# Editing a nanobody against a RelE/ParE family toxin

The target is a type II toxin-antitoxin system RelE/ParE family toxin from Campylobacterales: MKLRFEKEFVLSLQRKIQFIALDSLASAKAFQKGILESCEALLEMPYKYRQSLYHDDKNIRDLIYKGYTIIYAIEEEFISVLALINQESYTFKA

The starting nanobody is: QVQLQESGGGLVQAGGSLRLSCATSTHTFSLYSMAWFRQAPGKEREFVAVLSSSGGSTDYANSVKNRFTISRDNAKNTVYLQMNSLKPEDTAVYYCAAGFSPSSRYDVENVVNWGQGTQVTVSS

Folding the sequences together gives this model.
């Protein structure tokens, strides 16, 4: 099983680390490292976190990291990391 | 926004060498995995090489292994592609790319910014 990043997640991560780096490059590095390590850990325990509050599908899960939600999907050969959100910036999707 | 500027392309005889450079002014350069892709006329853009944001991990397309070397200089916000033993089939526009790599191979979906491209032409 392999890890795959979807474009929406990649763009969101870029925007967030650039925002953090305005204040501290070291904090931006730490945030990025934490996000990426949390995603890598899913390969060992894909169902560790709850079913997503944003999707009605048991294979779509929410990983929480420091007030952010990483939405991911468990597929046959991949864990697909779909989005990075926080409560203040979230827009509901059907 | 990461702004990427390639240089060092040109015309070279088969068996020759070129060194491509890709520079950026952003202070966040060290946060990105940096990669090179290439696109020959009528073909899809293909992966060439990647260097992790941590600086120690590299990967190469099989077609360029042992001939091309990717490196970075974080003090100069620059990534390089040293291309040796060039062949006519290496002729393409070469693109610098910044993004975030999972543990798997880097591909176009991991790219957040592209450079404008630099032409490399290898004559026989």
């Amino acid at each position: 099983m392999k890890l795959r990043f979807e474009k929406e997640f990649v763009l969101s991560l870029q925007r967030k680390i650039q925002f953090i780096a305005l204040d501290s490059l070291a904090s931006a590095k730490a945030f990025q490292k934490g996000i990426l390590e949390s995603c890598e850990a899913l390969l060992e325990m894909p169902y560790k976190y709850r079913q997503s509050l944003y999707h009605d599908d048991k294979n779509i899960r929410d990983l929480i990291y420091k007030g952010y939600t990483i939405i991911y999907a468990i597929e046959e050969e991949f864990i697909s990391v779909l989005a990075l959100i926080n409560q203040e910036s979230y827009t509901f999707k059907a | 926004q990461v702004q990427l500027q390639e240089s060092g392309g040109g015309l070279v005889q088969a068996g020759g060498s070129l060194r491509l450079s890709c520079a950026t002014s952003t202070h966040t350069f060290s946060l990105y995995s940096m990669a090179w892709f290439r696109q020959a006329p009528g073909k899809e853009r293909e992966f060439v090489a990647v260097l992790s944001s941590s600086g120690g991990s590299t990967d190469y397309a099989n077609s360029v292994k042992n001939r091309f070397t990717i490196s970075r200089d974080n003090a100069k916000n620059t990534v390089y592609l040293q291309m040796n033993s060039l062949k006519p089939e290496d002729t393409a526009v070469y693109y610098c790319a910044a993004g975030f790599s999972p543990s798997s191979r880097y591909d176009v979906e991991n790219v957040v910014n592209w450079g404008q491209g630099t032409q490399v032409t290898v004559s026989s």

The target's site spans a strand carrying Leu3 to Phe5 and helical surface from Val10 to Glu40, which the binder meets with CDR1 and CDR3. Numbering is sequential along each chain, not by an antibody scheme. All structures and binding outcomes here are computed, not measured. Edits are always in the binder, and each variant is compared with the reference, the best design so far.

## 1. Val112 to Phe

Carrying Val112 to Phe, the binder is predicted to bind more strongly than the starting design. The CDR3 ring keeps the target's Val10 and Gln14 but leaves Leu11, and binder Phe100 reaches target Phe5. Better nonpolar packing may outweigh the hydrogen bonds lost to target Gln14 and Gln18. This becomes the reference.

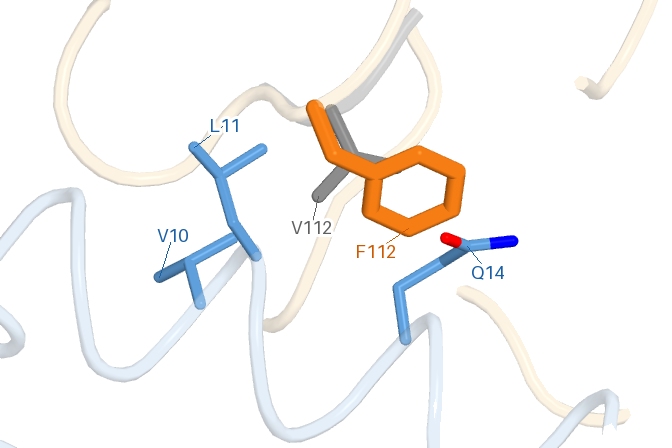
Val112 to Phe beside target Val10, Leu11 and Gln14, with the old side chain gray, the new one orange and target residues blue. In every panel, a dashed line is a polar contact in that particular model; only those that persist from model to model count as bonds in the text.

## 2. Val111 to Leu

If the binder takes on Val111 to Leu, engagement will likely be impaired. Valine's backbone hydrogen bonds to target Lys7, whereas leucine finds no lasting contact. The pose shifts, trading several contacts for others, which suggests valine helps set the loop's shape. The reference stays.

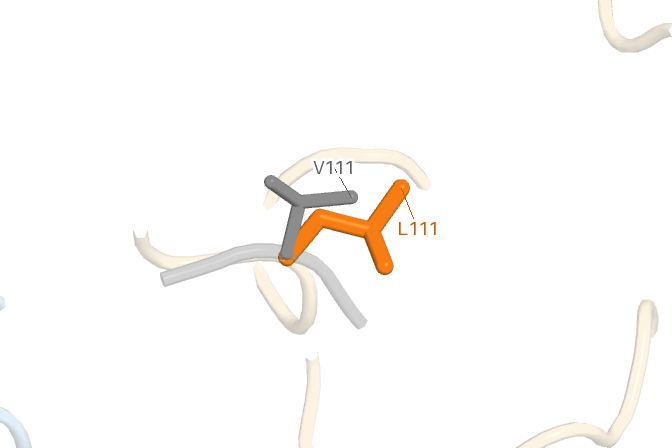
Val111 to Leu, with the old binder overlaid on the new pose and no target residue close enough to draw.

## 3. Leu31 to Ala, Ser101 to Thr

Leu31 to Ala with Ser101 to Thr renders the binder far less sticky in the prediction. No reliable pose emerges. Alanine is probably too short to replace leucine against the target's Leu25, Ala28 and Lys29, though the edit at 101, where serine only grazes target Phe5, may contribute. Both are dropped.

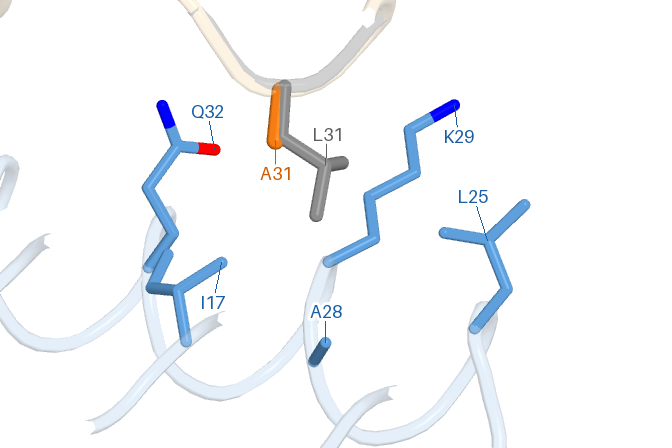
Leu31 to Ala, overlaid on the earlier pose near target Leu25, Ala28, Lys29 and Gln32.

## 4. Ser103 to Gly, Asn110 to Met

The edits are Ser103 to Gly and Asn110 to Met, and the predicted hold is tighter. Glycine gives up serine's hydrogen bonds to target Glu40. Methionine lies against target Phe5, which asparagine only brushes, and its flexible, nonpolar chain plausibly suits that ring. Neither edit is isolated, and both enter the reference.

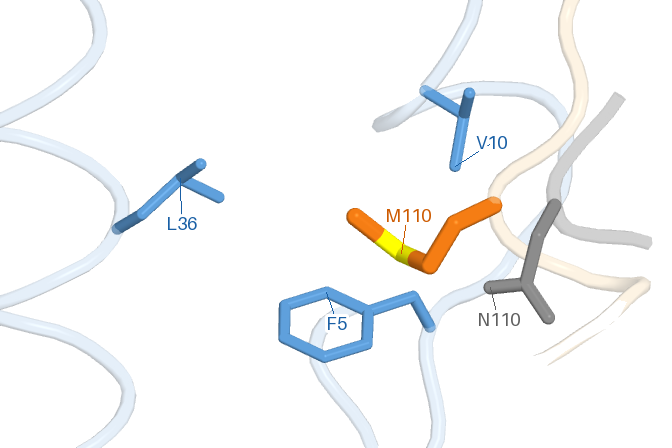
Asn110 to Met near target Phe5, Val10 and Leu36.

## 5. Glu109 to Asp, Phe112 to Tyr

For Glu109 to Asp with Phe112 to Tyr, the computed consequence is a large loss in complex formation. The shorter acid loses its faint contact with target Arg4, Phe5 and Val10. Tyrosine keeps target Val10 and Gln14 and adds Leu11. These modest changes do not explain so large a drop. The reference stands.

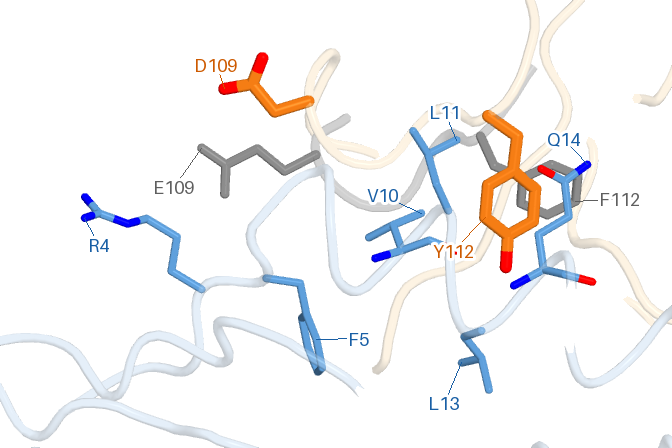
Glu109 to Asp and Phe112 to Tyr near target Arg4, Phe5, Val10, Leu11 and Gln14.

## 6. Met110 to Asp, Phe112 to Val

Introducing Met110 to Asp and Phe112 to Val sharply lowers predicted affinity. The model cannot place the binder with confidence. A charge replaces the nonpolar partner of target Phe5, and the ring over target Val10 disappears; either could be responsible. Neither is kept.

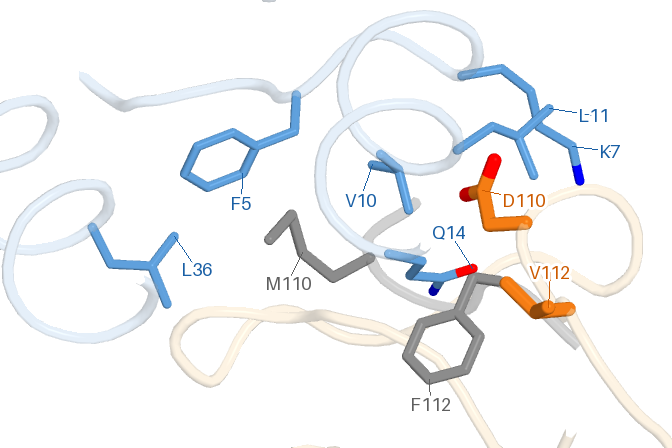
Met110 to Asp and Phe112 to Val near target Phe5, Val10 and Gln14.

## 7. Leu31 to His

With Leu31 to His, the binder is predicted to be much weaker. This edit alone leaves the pose uncertain. A flat, polar ring seems a poor substitute for leucine against target Leu25, Ala28 and the hydrocarbon stem of Lys29. Leucine stays.

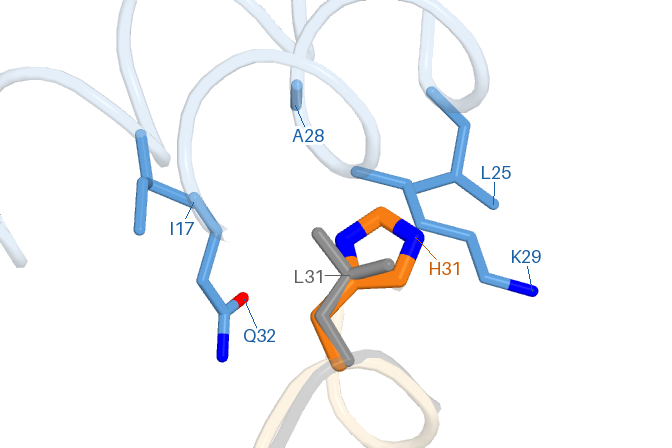
Leu31 to His, overlaid on the earlier pose near target Leu25, Ala28 and Lys29.

## 8. Leu31 to Ile, Phe112 to Tyr

If the binder takes on Leu31 to Ile and Phe112 to Tyr, engagement is expected to be severely impaired. No dependable pose remains. Isoleucine branches nearer the backbone and may fit the target's Leu25 patch badly, but Tyr112, adding a hydroxyl near target Val10, also appears in variant 5. The reference is unchanged.

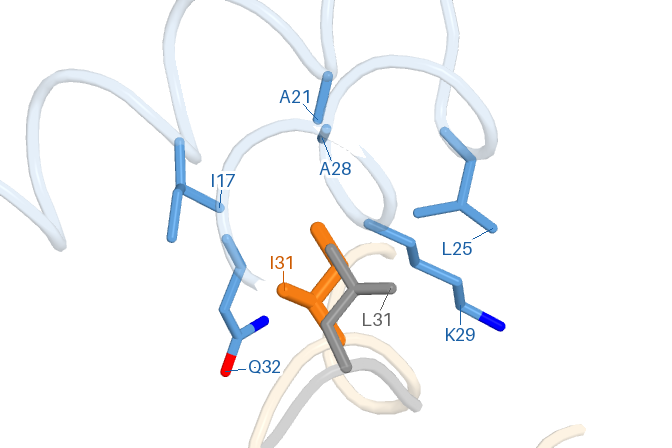
Leu31 to Ile near target Ile17, Leu25, Ala28 and Lys29.

## 9. Tyr32 to Arg, Phe100 to Tyr

Tyr32 to Arg with Phe100 to Tyr makes the modelled binder far less sticky. Its placement becomes unreliable. In the reference, Tyr32 hydrogen bonds to target Gln14 and touches Ile17, while Phe100 nestles among target Val10, Leu13 and Ile17. A new charge or buried hydroxyl could disturb this largely nonpolar area. Both edits are discarded.

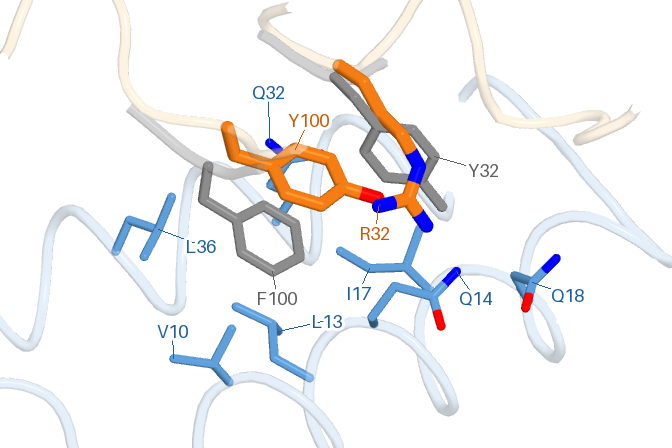
Tyr32 to Arg and Phe100 to Tyr, overlaid on the earlier pose near target Leu13, Gln14 and Ile17.

## 10. Met110 to Thr, Phe112 to Ala

The edits are Met110 to Thr and Phe112 to Ala, and the predicted hold is much looser. The model settles on no trustworthy pose. Both side chains shrink, probably uncovering target Phe5 and Val10. The reference stays.

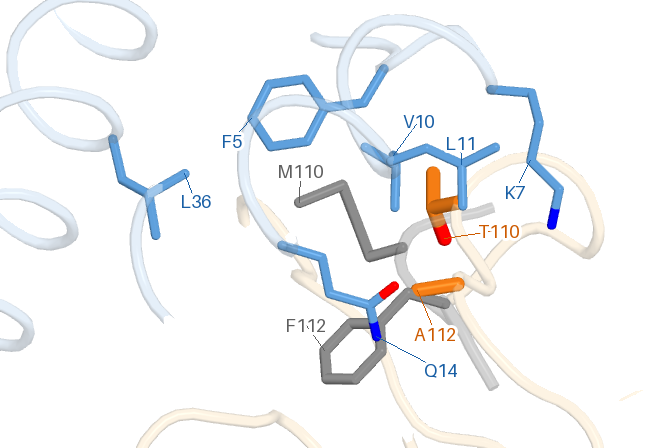
Met110 to Thr and Phe112 to Ala near target Phe5, Val10 and Gln14.

## 11. His27 to Met, Tyr32 to Asn, Pro102 to Phe

For His27 to Met, Tyr32 to Asn and Pro102 to Phe, the computed consequence is a gain in complex formation. Methionine extends contact from target Ala21 to Leu22. Phenylalanine adds target Leu3 and Phe5 to proline's contact with Glu40. Asparagine loses tyrosine's packing and hydrogen bond, but binder Thr28 now bonds to target Gln14. Wider nonpolar coverage may explain the gain, and all three edits carry forward.

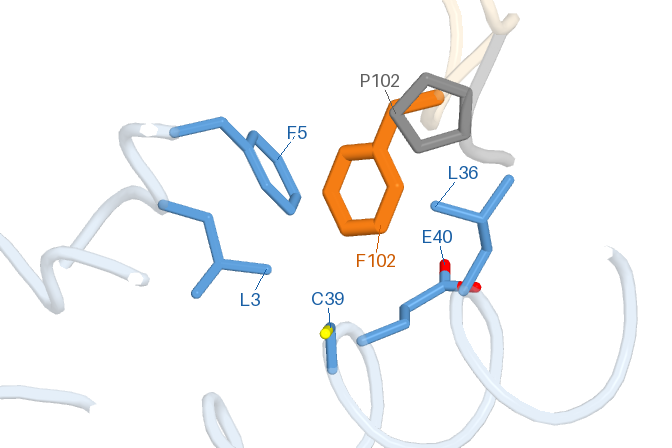
Pro102 to Phe among target Leu3, Phe5, Leu36, Cys39 and Glu40.

## 12. Phe112 to Val

Introducing Phe112 to Val greatly lowers predicted affinity. Valine still meets target Val10 and Gln14 and regains Leu11, so the contacts alone do not explain this. Together with variant 1, it suggests that the ring's bulk or shape matters more than touching Leu11. Phenylalanine stays.

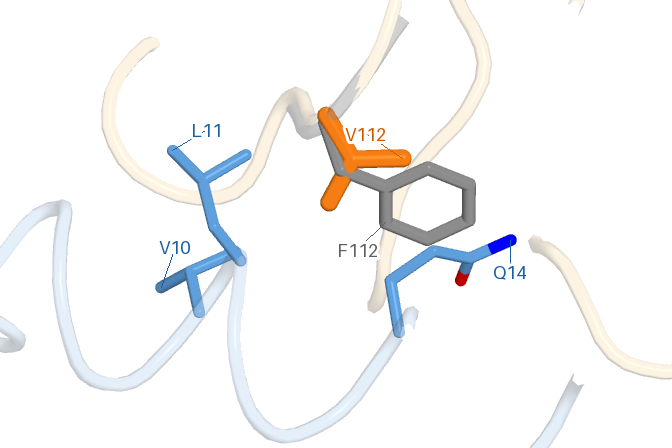
Phe112 to Val beside target Val10, Leu11 and Gln14.

## 13. Thr26 to Asn, Leu31 to Met, Met110 to Val

Carrying Thr26 to Asn, Leu31 to Met and Met110 to Val, the binder is predicted to be weaker. Asn26 gains a hydrogen bond to target Gln18, and Met31 keeps leucine's contacts while reaching target Ile17. However, Val110 only skims target Phe5, and hydrogen bonds to target Phe5 and Lys7 disappear. Those CDR3 losses may dominate. None of the edits is kept.

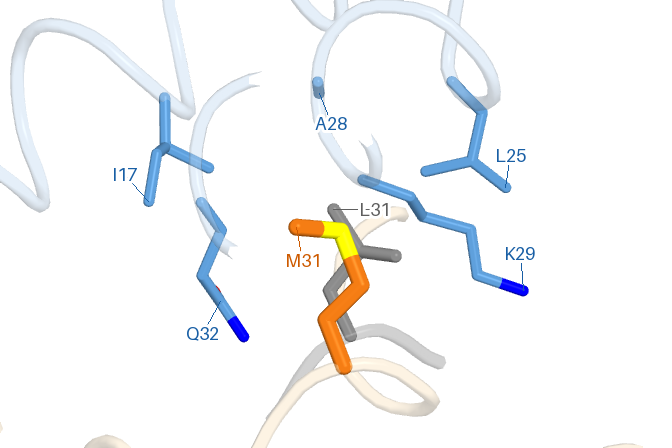
Leu31 to Met among target Ile17, Leu25, Ala28, Lys29 and Gln32.

## 14. Phe100 to Trp

If the binder takes on Phe100 to Trp, engagement will likely be greatly impaired. Tryptophan retains target Val10, Leu13, Gln32 and Leu36 but loses Gln14 and Ile17. Binder Glu109 also releases the backbone of target Phe5. The larger ring appears to fit this hollow poorly. The reference stands.

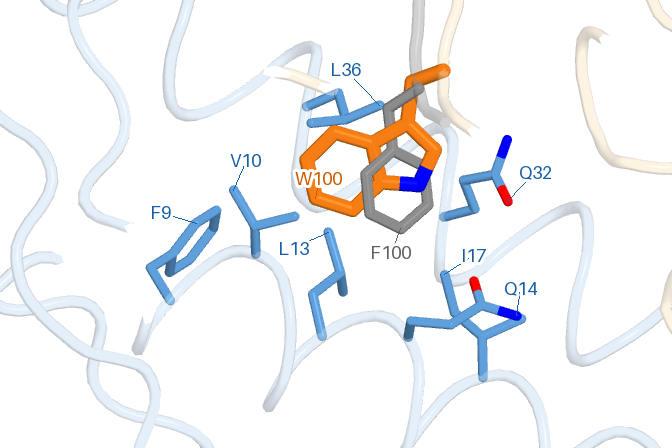
Phe100 to Trp among target Val10, Leu13, Ile17, Gln32 and Leu36.

## 15. Ser104 to Gly, Tyr106 to Phe

Ser104 to Gly with Tyr106 to Phe renders the binder stickier in the prediction. Neither position makes lasting target contact before or after. Binder Phe102 gains target Leu36 while binder Val111 loses its bond to target Lys7, so the effect may come indirectly through loop shape. This becomes the reference.

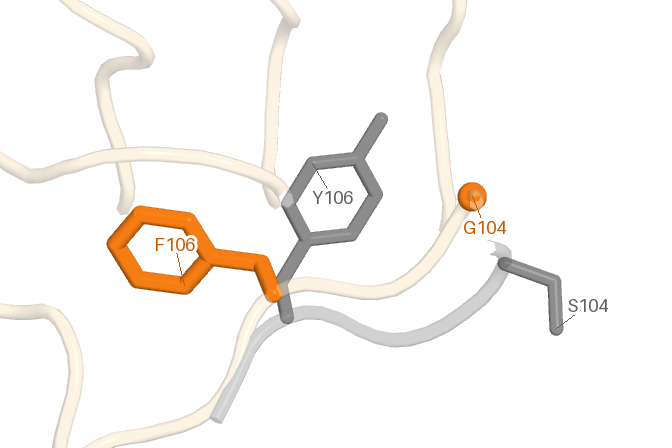
Ser104 to Gly and Tyr106 to Phe, with no target residue close enough to draw.

## 16. Met110 to Ile

The edit is Met110 to Ile, and the predicted hold is looser. Isoleucine still rests on target Phe5, but neighboring binder Glu109 loses its hydrogen bond to that residue's backbone. Val110 accompanies the same loss in variant 13, suggesting that branching near the backbone is unfavorable here. Methionine stays.

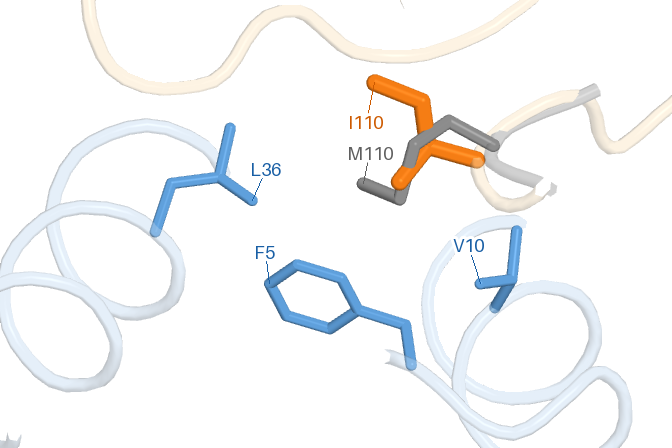
Met110 to Ile near target Phe5, Val10 and Leu36.

## 17. Leu31 to Tyr, Ser101 to Asp

For Leu31 to Tyr with Ser101 to Asp, the computed consequence is a large loss in complex formation. No credible pose is found. Tyrosine may crowd the target's Leu25 patch, while aspartate puts a charge where serine grazes target Leu36. Their effects cannot be separated, and both are dropped.

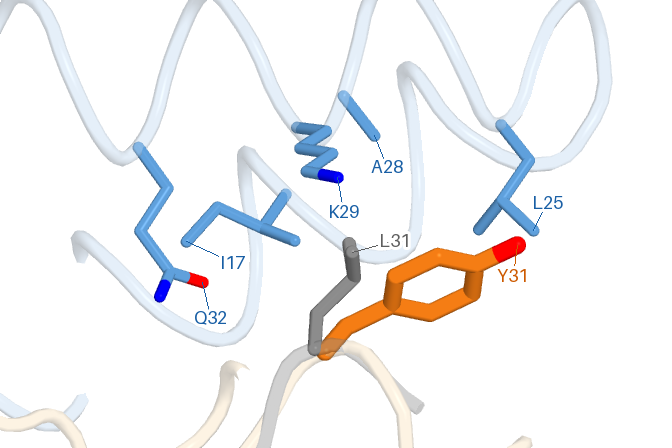
Leu31 to Tyr, overlaid on the earlier pose near target Leu25, Ala28 and Lys29.

## 18. Phe100 to Leu, Phe102 to Arg

Introducing Phe100 to Leu and Phe102 to Arg lowers predicted affinity. Leucine retains only target Leu13. Arginine keeps target Phe5 and forms a salt bridge with Glu40 but loses Leu3, Leu36 and Cys39. The charge pair apparently cannot repay the packing lost with both rings. The reference stays.

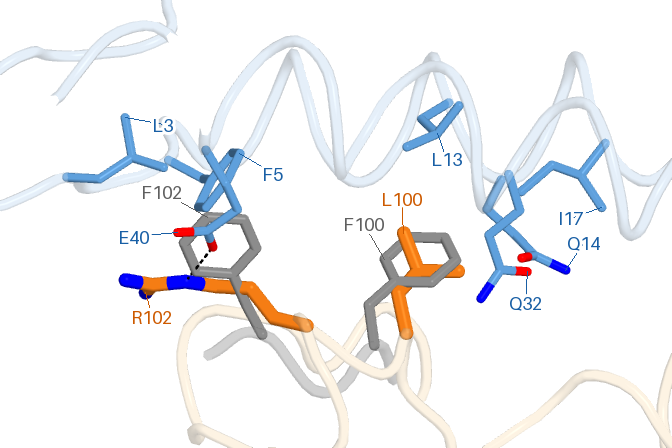
Phe100 to Leu and Phe102 to Arg near target Leu3, Phe5, Leu13 and Glu40.

## What this target wants

Variant 15 is the best design overall, with a confidently modelled interface and much stronger predicted binding than the start: QVQLQESGGGLVQAGGSLRLSCATSTMTFSLNSMAWFRQAPGKEREFVAVLSSSGGSTDYANSVKNRFTISRDNAKNTVYLQMNSLKPEDTAVYYCAAGFSFGGRFDVEMVFNWGQGTQVTVSS

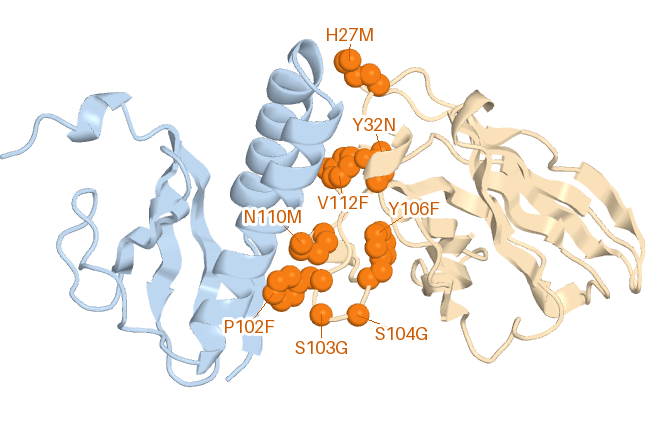
The final complex, with the target pale blue, the binder pale orange and side chains that differ from the start as orange spheres.

The predictions favor closely fitted nonpolar side chains. In CDR3, Phe100 covers target Val10, Leu13, Ile17 and Leu36, and Phe112 covers target Val10 and Gln14. Flexible Met110 lies on target Phe5, whose backbone hydrogen bonds to binder Glu109. In CDR1, Leu31 fits target Leu25, Ala28 and Lys29, and Thr28 bonds to target Gln14. Phe102, spanning target Leu3 to Glu40, and Met27, on target Ala21 and Leu22, extend the interface, though they improve the prediction only as part of a group.

Single edits argue against His31, Trp100, Ile110, Leu111 and Val112 in the binder. Combined edits also caution against other replacements for Leu31, Tyr112, and charges in the nonpolar patches. Above all, the predictions favor preserving this packing over trading it for a hydrogen bond or salt bridge.